# Side-chain requirements of a minibinder for a Rid family hydrolase

The starting design is a minibinder of 74 residues, modelled against the edge of a β-sheet in a Rid family hydrolase from Burkholderiales.

Target sequence: GGGRACCSSPARSASAPTGPCPETVEEQIDLAFQRLGAILQAAGLGFEDLVELVSYHVDVDKQLAAFREIKDRYIRADAPAWTILGVAALARPTLFVEIKAVAATRAA

Starting binder sequence: MSMLLEIRIRTNSDPDAPWPVEVSLIRLRVVDDDGEEVEYLSDELAVAENDDEQLERAEELVRRMRRLVEELDQ

Computed backbone of the complex, before any changes:
């Protein structure tokens, strides 16, 4: 245990071991984009270097507006084509959003 | 030479899951001017203990590949 804790469950736990919990679908999507940005930054890249973005959504009709709003905080209009798919299920039954992103360095 | 970085991120609705977001696949490819792959690195991060560890491993892997690309470009 200890001070601030990350949520151990997206649904309801207030006792997670580290940091604030991403309790809502929106908070989890935002964290996913934060993670994407951190990995890009480690490569010396930014969101502007993305060449492909695909997202897969369980219950896409219920989450698309929130996803767009959050995506627009990170990815501006000059971003690559973004493909959005509604799917019946992802690899595990509790996964509800999967994002695949491809970035490339610019030519030397 | 150029580098392609592929990232896969998933969110999890399971209230019992230990972490709500996972980075599960990072793929790094280096191609020469003819389009031939000269280096490839992939890491599956499923064995990390927590969300922060997954990110740290992904960042270190990416930094390592970037340094390799810079060395090959000389």
């Amino acid at each position: 245990g200890g001070g601030r804790a990350c949520c151990s469950s997206p649904a309801r736990s207030a006792s997670a071991p580290t940091g604030p919990c991403p309790e809502t679908v929106e908070e989890q999507i935002d964290l996913a984009f934060q993670r994407l940005g951190a990995i890009l930054q480690a490569a010396g890249l930014g969101f502007e270097d993305l060449v492909e973005l695909v997202s897969y959504h369980v219950d896409v009709d219920k989450q698309l507006a929130a996803f767009r709003e959050i995506k627009d905080r990170y990815i501006r209009a000059d971003a690559p084509a973004w493909t959005i798919l509604g799917v019946a299920a992802l690899a595990r039954p509790t996964l509800f959003v999967e994002i695949k992103a491809v970035a490339a360095t610019r030519a030397a | 030479m150029s580098m392609l970085l592929e990232i896969r991120i998933r969110t999890n609705s399971d209230p019992d899951a230990p972490w709500p977001v996972e980075v599960s696949l990072i793929r790094l490819r280096v191609v020469d001017d003819d389009g031939e792959e000269v280096e490839y690195l992939s890491d599956e991060l499923a064995v990390a203990e927590n969300d922060d560890e997954q990110l740290e491993r992904a960042e270190e892997l990416v930094r390592r590949m970037r340094r390799l690309v810079e060395e090959l470009d000389q």

The binder's first strand pairs with the target's backbone from Thr94 to Thr105. Ile7 and Ile9 of that strand, together with the binder's second strand and helix, cover a neighbouring target helix bearing Ala32, Arg35, Leu36 and Ile39. All structures and binding effects described here are computed estimates that await experimental testing. Each step mutates the best design so far, called the parent sequence, and is compared with it.

## 1. T11I

Once T11I is introduced, the binder is predicted to become neither tighter nor weaker. Isoleucine keeps the backbone pairing and adds packing against target Ile29, Ala32 and Phe96, but gives up threonine's hydrogen bond to the backbone of target Val97. Gain and loss may cancel, and the parent sequence stands.

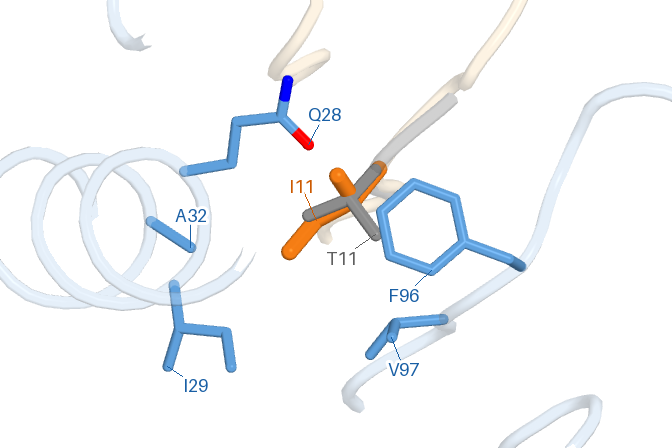
T11I, with the old side chain in gray, the new one in orange, and target Gln28, Ile29, Ala32, Phe96 and Val97 in blue. Dashes in these pictures mark polar contacts in a single prediction; the text follows the consensus of the predictions, so the two can differ.

## 2. D16H+V23F+A58F

D16H+V23F+A58F leaves predicted binding essentially unchanged. Binder loop position 16 has no steady target contact with either residue. On the second strand, Phe23 retains valine's contact with target Ile39 and also reaches Arg35, whereas Phe58 in the helix only grazes the Ile39 that alanine packed against. The added bulk brings no evident net benefit and is not kept.

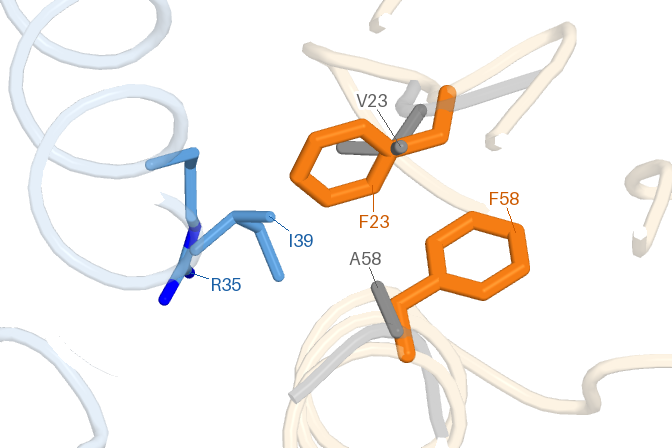
V23F and A58F beside target Arg35 and Ile39.

## 3. V23A+E59L

For the V23A+E59L variant, binding to the target probably improves. Binder position 23 shifts its contact from target Ile39 to Arg35. In the binder's helix, Glu59 lay against target Ala42, while Leu59 rests on Ala38 and Ile39. Leucine plausibly suits this nonpolar patch better than a carboxylate does, although neither mutation is tested alone. Both enter the parent sequence.

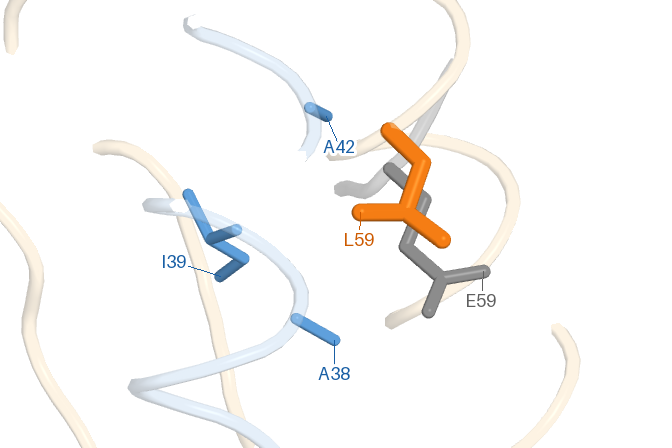
E59L with target Ala38, Ile39 and Ala42.

## 4. N12K

With N12K in place, the modelled binder becomes weaker. At the end of the binder's first strand, Asn12 hydrogen-bonds to target Thr94 and packs against Thr94 and Leu95. Lysine loses these contacts and brings a positive charge near target Arg92. Either effect could contribute, and asparagine is retained.

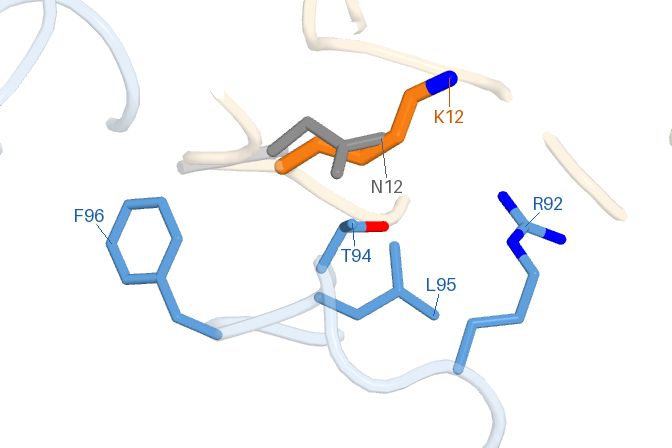
N12K near target Arg92, Thr94, Leu95 and Phe96.

## 5. T11I+D52E+V62A

T11I+D52E+V62A strengthens predicted binding. Binder Ile11 again trades a hydrogen bond for wider packing, adding target Ile29, Ala32 and Val97. In the helix, Glu52 loses aspartate's salt bridge to target Arg35, while Ala62 preserves valine's contacts with Ala42 and Ala43. Binder Arg63 and Arg66 newly touch target Ala42 and Gly44, respectively, perhaps because the smaller residue lets the helix settle. Since T11I alone was neutral on an earlier parent sequence, the gain can be assigned only to the combination, which is carried forward.

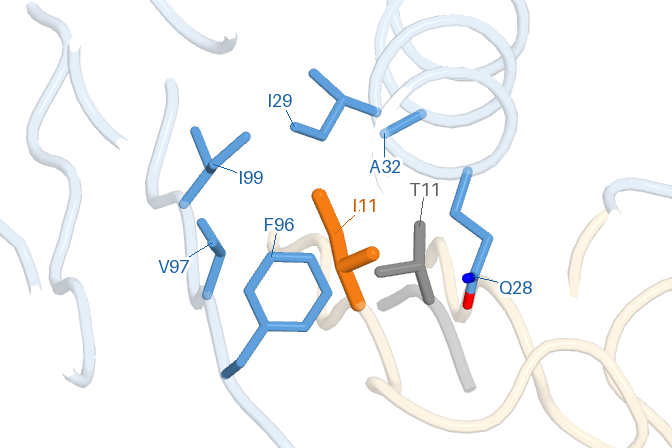
T11I among target Gln28, Ile29, Ala32, Phe96, Val97 and Ile99.

## 6. I9L+R10M+D51Q

For the I9L+R10M+D51Q variant, binding probably deteriorates. On the first strand, Leu9 keeps target Ala32 and Leu36 but loses isoleucine's packing against Ile99. Met10 escapes arginine's proximity to target Arg92 at the price of the salt bridge to Glu98, and Gln51 in the helix forfeits the salt bridge to Arg35. Any of these losses might be responsible, and the set is dropped.

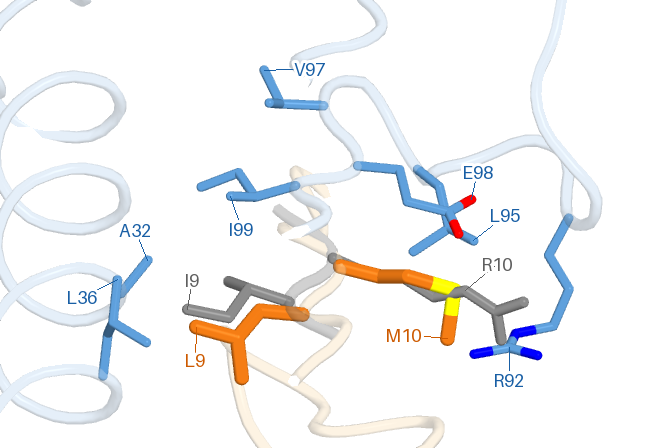
I9L and R10M with target Ala32, Leu36, Arg92, Leu95, Val97, Glu98 and Ile99.

## 7. D14H

Once D14H is introduced, the binder is expected to bind more weakly. Aspartate and histidine at this binder loop position both merely brush target Gln28, so the contacts do not explain the decline. Asp14 stays.

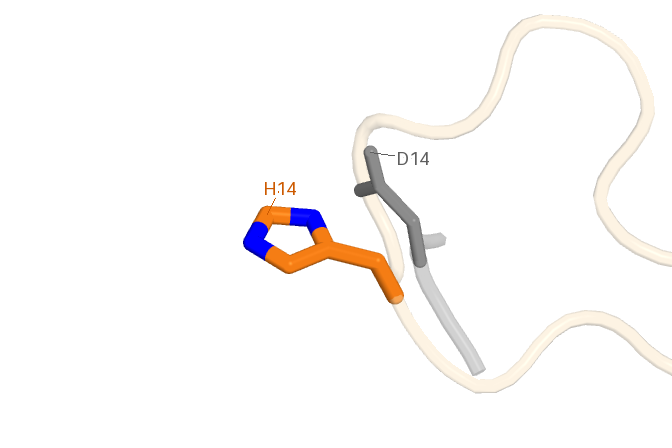
D14H, with no target residue close enough to be drawn.

## 8. N12V+P15A

N12V+P15A weakens computed binding. Binder Val12 still packs against target Thr94 and gains a backbone hydrogen bond to Gln28, but lacks asparagine's hydrogen bond to Thr94. Ala15 loses proline's faint contacts with target Thr24 and Gln28 and may loosen the binder's loop. The two effects cannot be separated, and neither mutation is kept.

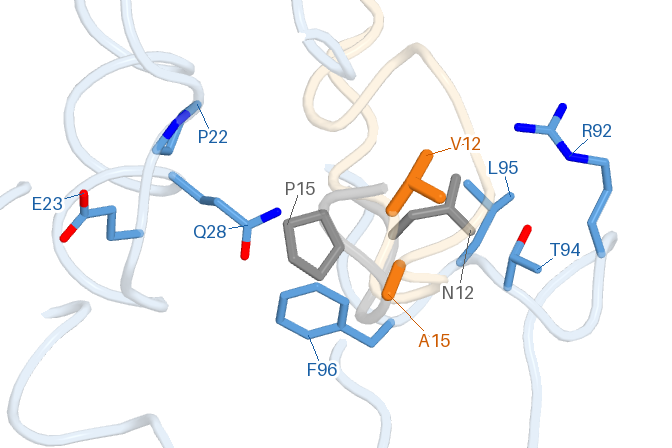
N12V and P15A near target Gln28, Arg92, Thr94, Leu95 and Phe96.

## 9. I9Y+I11V

For the I9Y+I11V variant, predicted binding deteriorates sharply. Both first-strand positions keep their backbone pairing, but Tyr9 loses packing against target Ile99, and the shorter Val11 no longer reaches Ile29 or Ala32. Binder Ile7 also loses target Leu40. The pair seems to fit poorly between the target's helix and sheet, and both isoleucines remain.

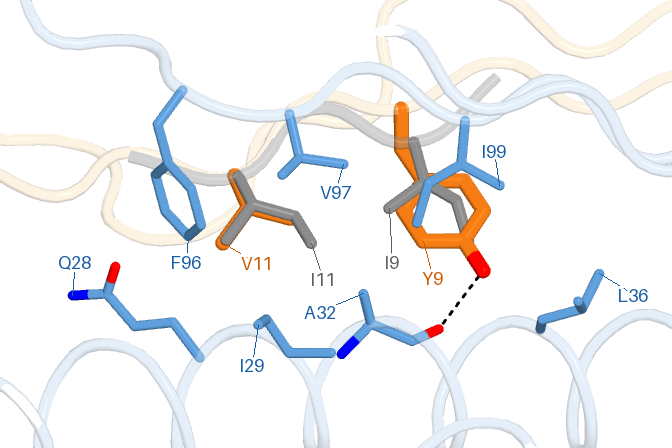
I9Y and I11V with target Gln28, Ile29, Ala32, Leu36, Phe96, Val97 and Ile99.

## 10. A58L

With A58L, the binder becomes much weaker in the prediction. Ala58 of the binder's helix packs against target Ile39, which the larger leucine scarcely touches. Leucine may disturb how the helix sits, but size alone is an incomplete explanation, since phenylalanine was tolerated with different neighbours in step 2. Alanine is retained.

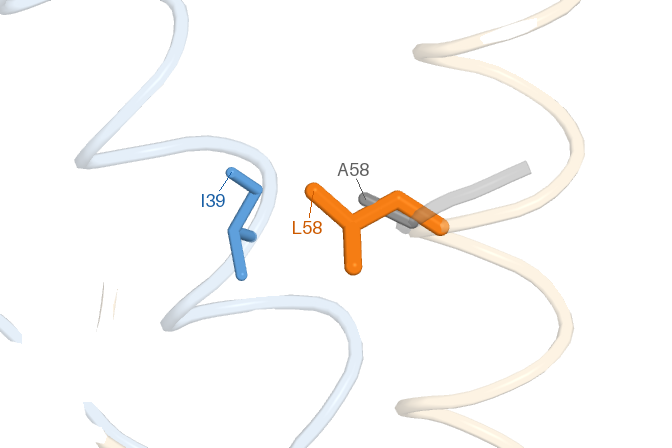
A58L beside target Ile39.

## 11. L4F+R66K

L4F+R66K leaves modelled binding about the same. Near the start of the binder's first strand, Phe4 exchanges leucine's contact with target Val102 for one with Ala104. In the helix, Lys66 lies against target Ala43 and Gly44 as arginine did. These peripheral positions appear to accept similar chemistry, and the parent sequence is unchanged.

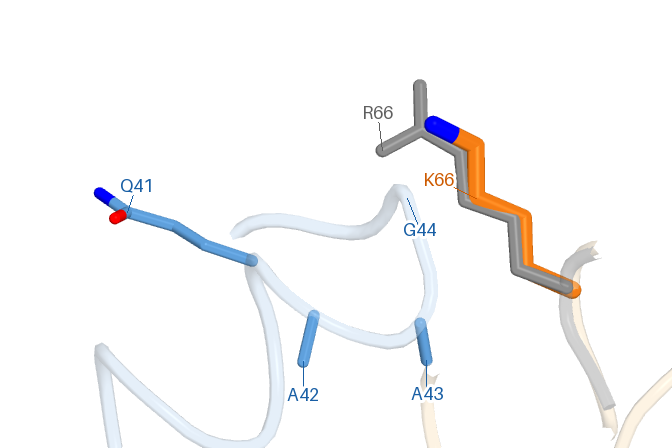
R66K with target Gln41, Ala42, Ala43 and Gly44.

## 12. A58Q+L59F+R66A

For the A58Q+L59F+R66A variant, binding probably deteriorates severely. Within the binder's helix, Gln58 still meets target Ile39, and Phe59 covers Ala38, Ile39 and Ala42 as leucine did. Ala66 loses target Gly44, and binder Leu55 loses Ile39. These modest changes hardly account for so large a decline, though a polar amide may sit badly against Ile39. The variant is discarded.

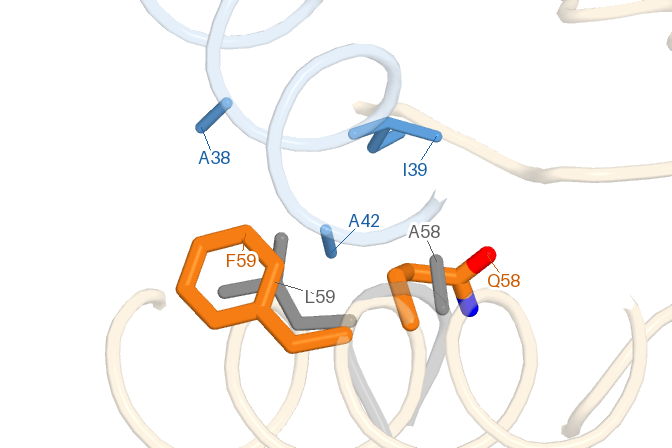
A58Q and L59F against target Ala38, Ile39 and Ala42.

## 13. V21I

Once V21I is introduced, the predicted binding becomes tighter. On the binder's second strand, isoleucine keeps valine's contacts with target Gln28, Leu31 and Ala32 and its backbone hydrogen bond to Arg35, and now also packs against Arg35. Binder Pro20 gains a backbone hydrogen bond to target Gln28. The extra carbon probably fills space along the target helix while preserving the β-branching that suits a strand. V21I joins the parent sequence.

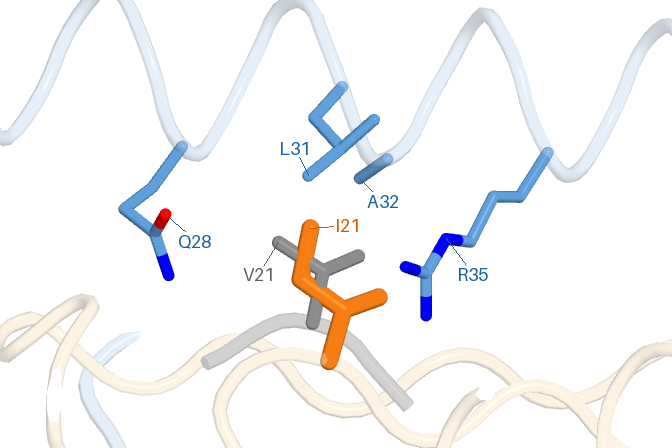
V21I with target Gln28, Leu31, Ala32 and Arg35.

## 14. N12D+D51S

N12D+D51S weakens predicted binding. Binder Asp12 keeps asparagine's contacts and adds a salt bridge to target Arg92, while Ser51 loses the one to Arg35. The binder's loop also sheds contacts with target Pro20, Thr24 and Gln28. As in step 6, removing Asp51 accompanies a decline, which suggests but does not establish its importance. Neither mutation is adopted.

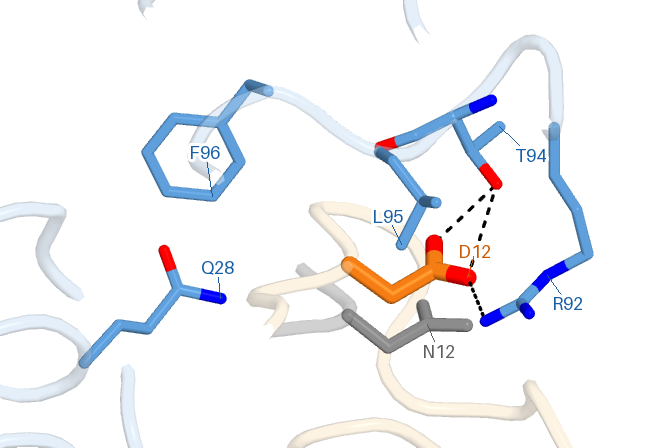
N12D near target Gln28, Arg92, Thr94, Leu95 and Phe96.

## 15. S2K+S13E+L25V

For the S2K+S13E+L25V variant, binding probably persists unchanged. Binder positions 2 and 25 only skim target Thr105 and Ile39, respectively, before and after mutation. In the loop, Glu13 keeps serine's contacts with target Pro20 and Phe96 and replaces a side-chain hydrogen bond to the Thr94 backbone with packing on that residue. The exchange appears roughly even, and the parent sequence stands.

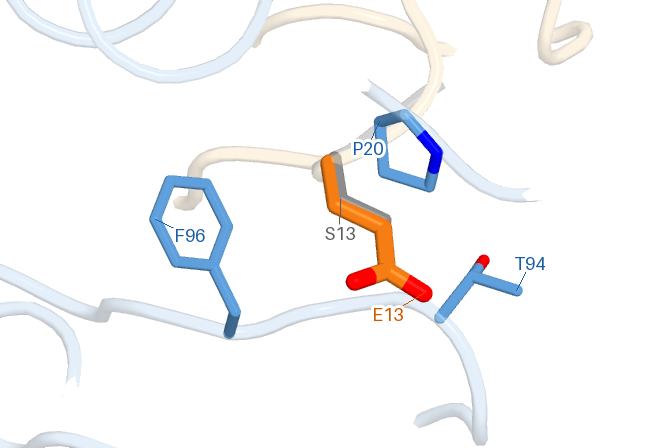
S13E with target Pro20, Thr94 and Phe96.

## 16. E6D+I11M

With E6D+I11M, the binder is computed to become far weaker. On the first strand, the shorter Asp6 loses glutamate's salt bridge to target Lys100 and its packing against Val102. Met11 keeps isoleucine's contacts and adds target Ile29, yet the binder's loop again loses contacts with target Pro20, Thr24 and Gln28. Either the reduced reach of aspartate or the flexibility of methionine could be costly, and both are set aside.

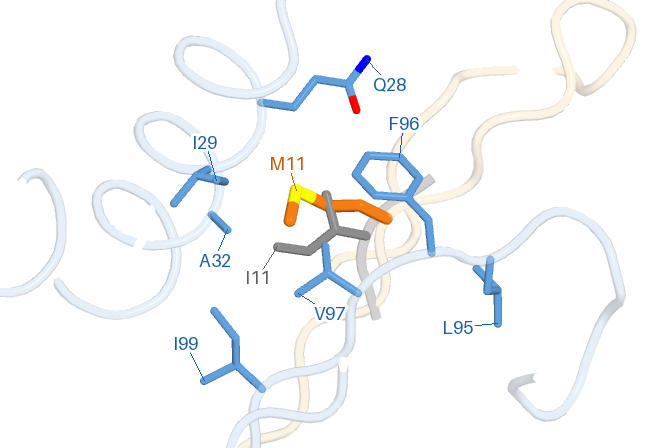
I11M among target Gln28, Ile29, Ala32, Leu95, Phe96, Val97 and Ile99.

## What the predictions favor

The best design emerges from step 13 and carries T11I+V21I+V23A+D52E+E59L+V62A. Its predicted binding is far better than that of the starting design, and its interface is modelled with confidence.

Final binder sequence: MSMLLEIRIRINSDPDAPWPIEASLIRLRVVDDDGEEVEYLSDELAVAENDEEQLERALELARRMRRLVEELDQ

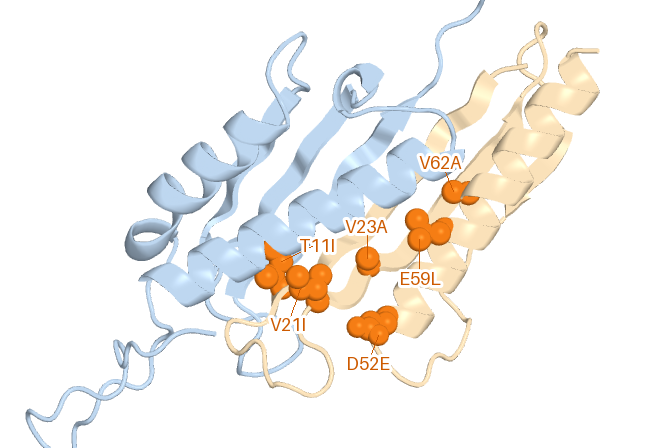
The final complex, with the target in pale blue, the binder in pale orange, and side chains that differ from the start as orange spheres.

The predictions favor a strand paired along the target's sheet edge, with binder Ile7, Ile9 and Ile11 facing the nonpolar surface around target Ala32, Leu36, Ile39 and Val97. Binder Ile21 extends this packing to Leu31 and Arg35 and is the only improvement isolated to a single mutation. Against target Ala38, Ile39, Ala42 and Ala43, the favored binder helix combines leucine at position 59 with small alanines at 58 and 62.

Around this core, the predictions favor binder Asn12 hydrogen-bonded to target Thr94, along with salt bridges from binder Glu6 to Lys100, Arg10 to Glu98 and Asp51 to Arg35, although the evidence for those bridges comes only from combined mutations. They argue directly against leucine at binder position 58, lysine at 12 and histidine at 14, and more tentatively against replacing the isoleucines at 9 and 11. This target appears to want closely fitting aliphatic side chains bordered by complementary polar groups, with little to gain from bulk alone.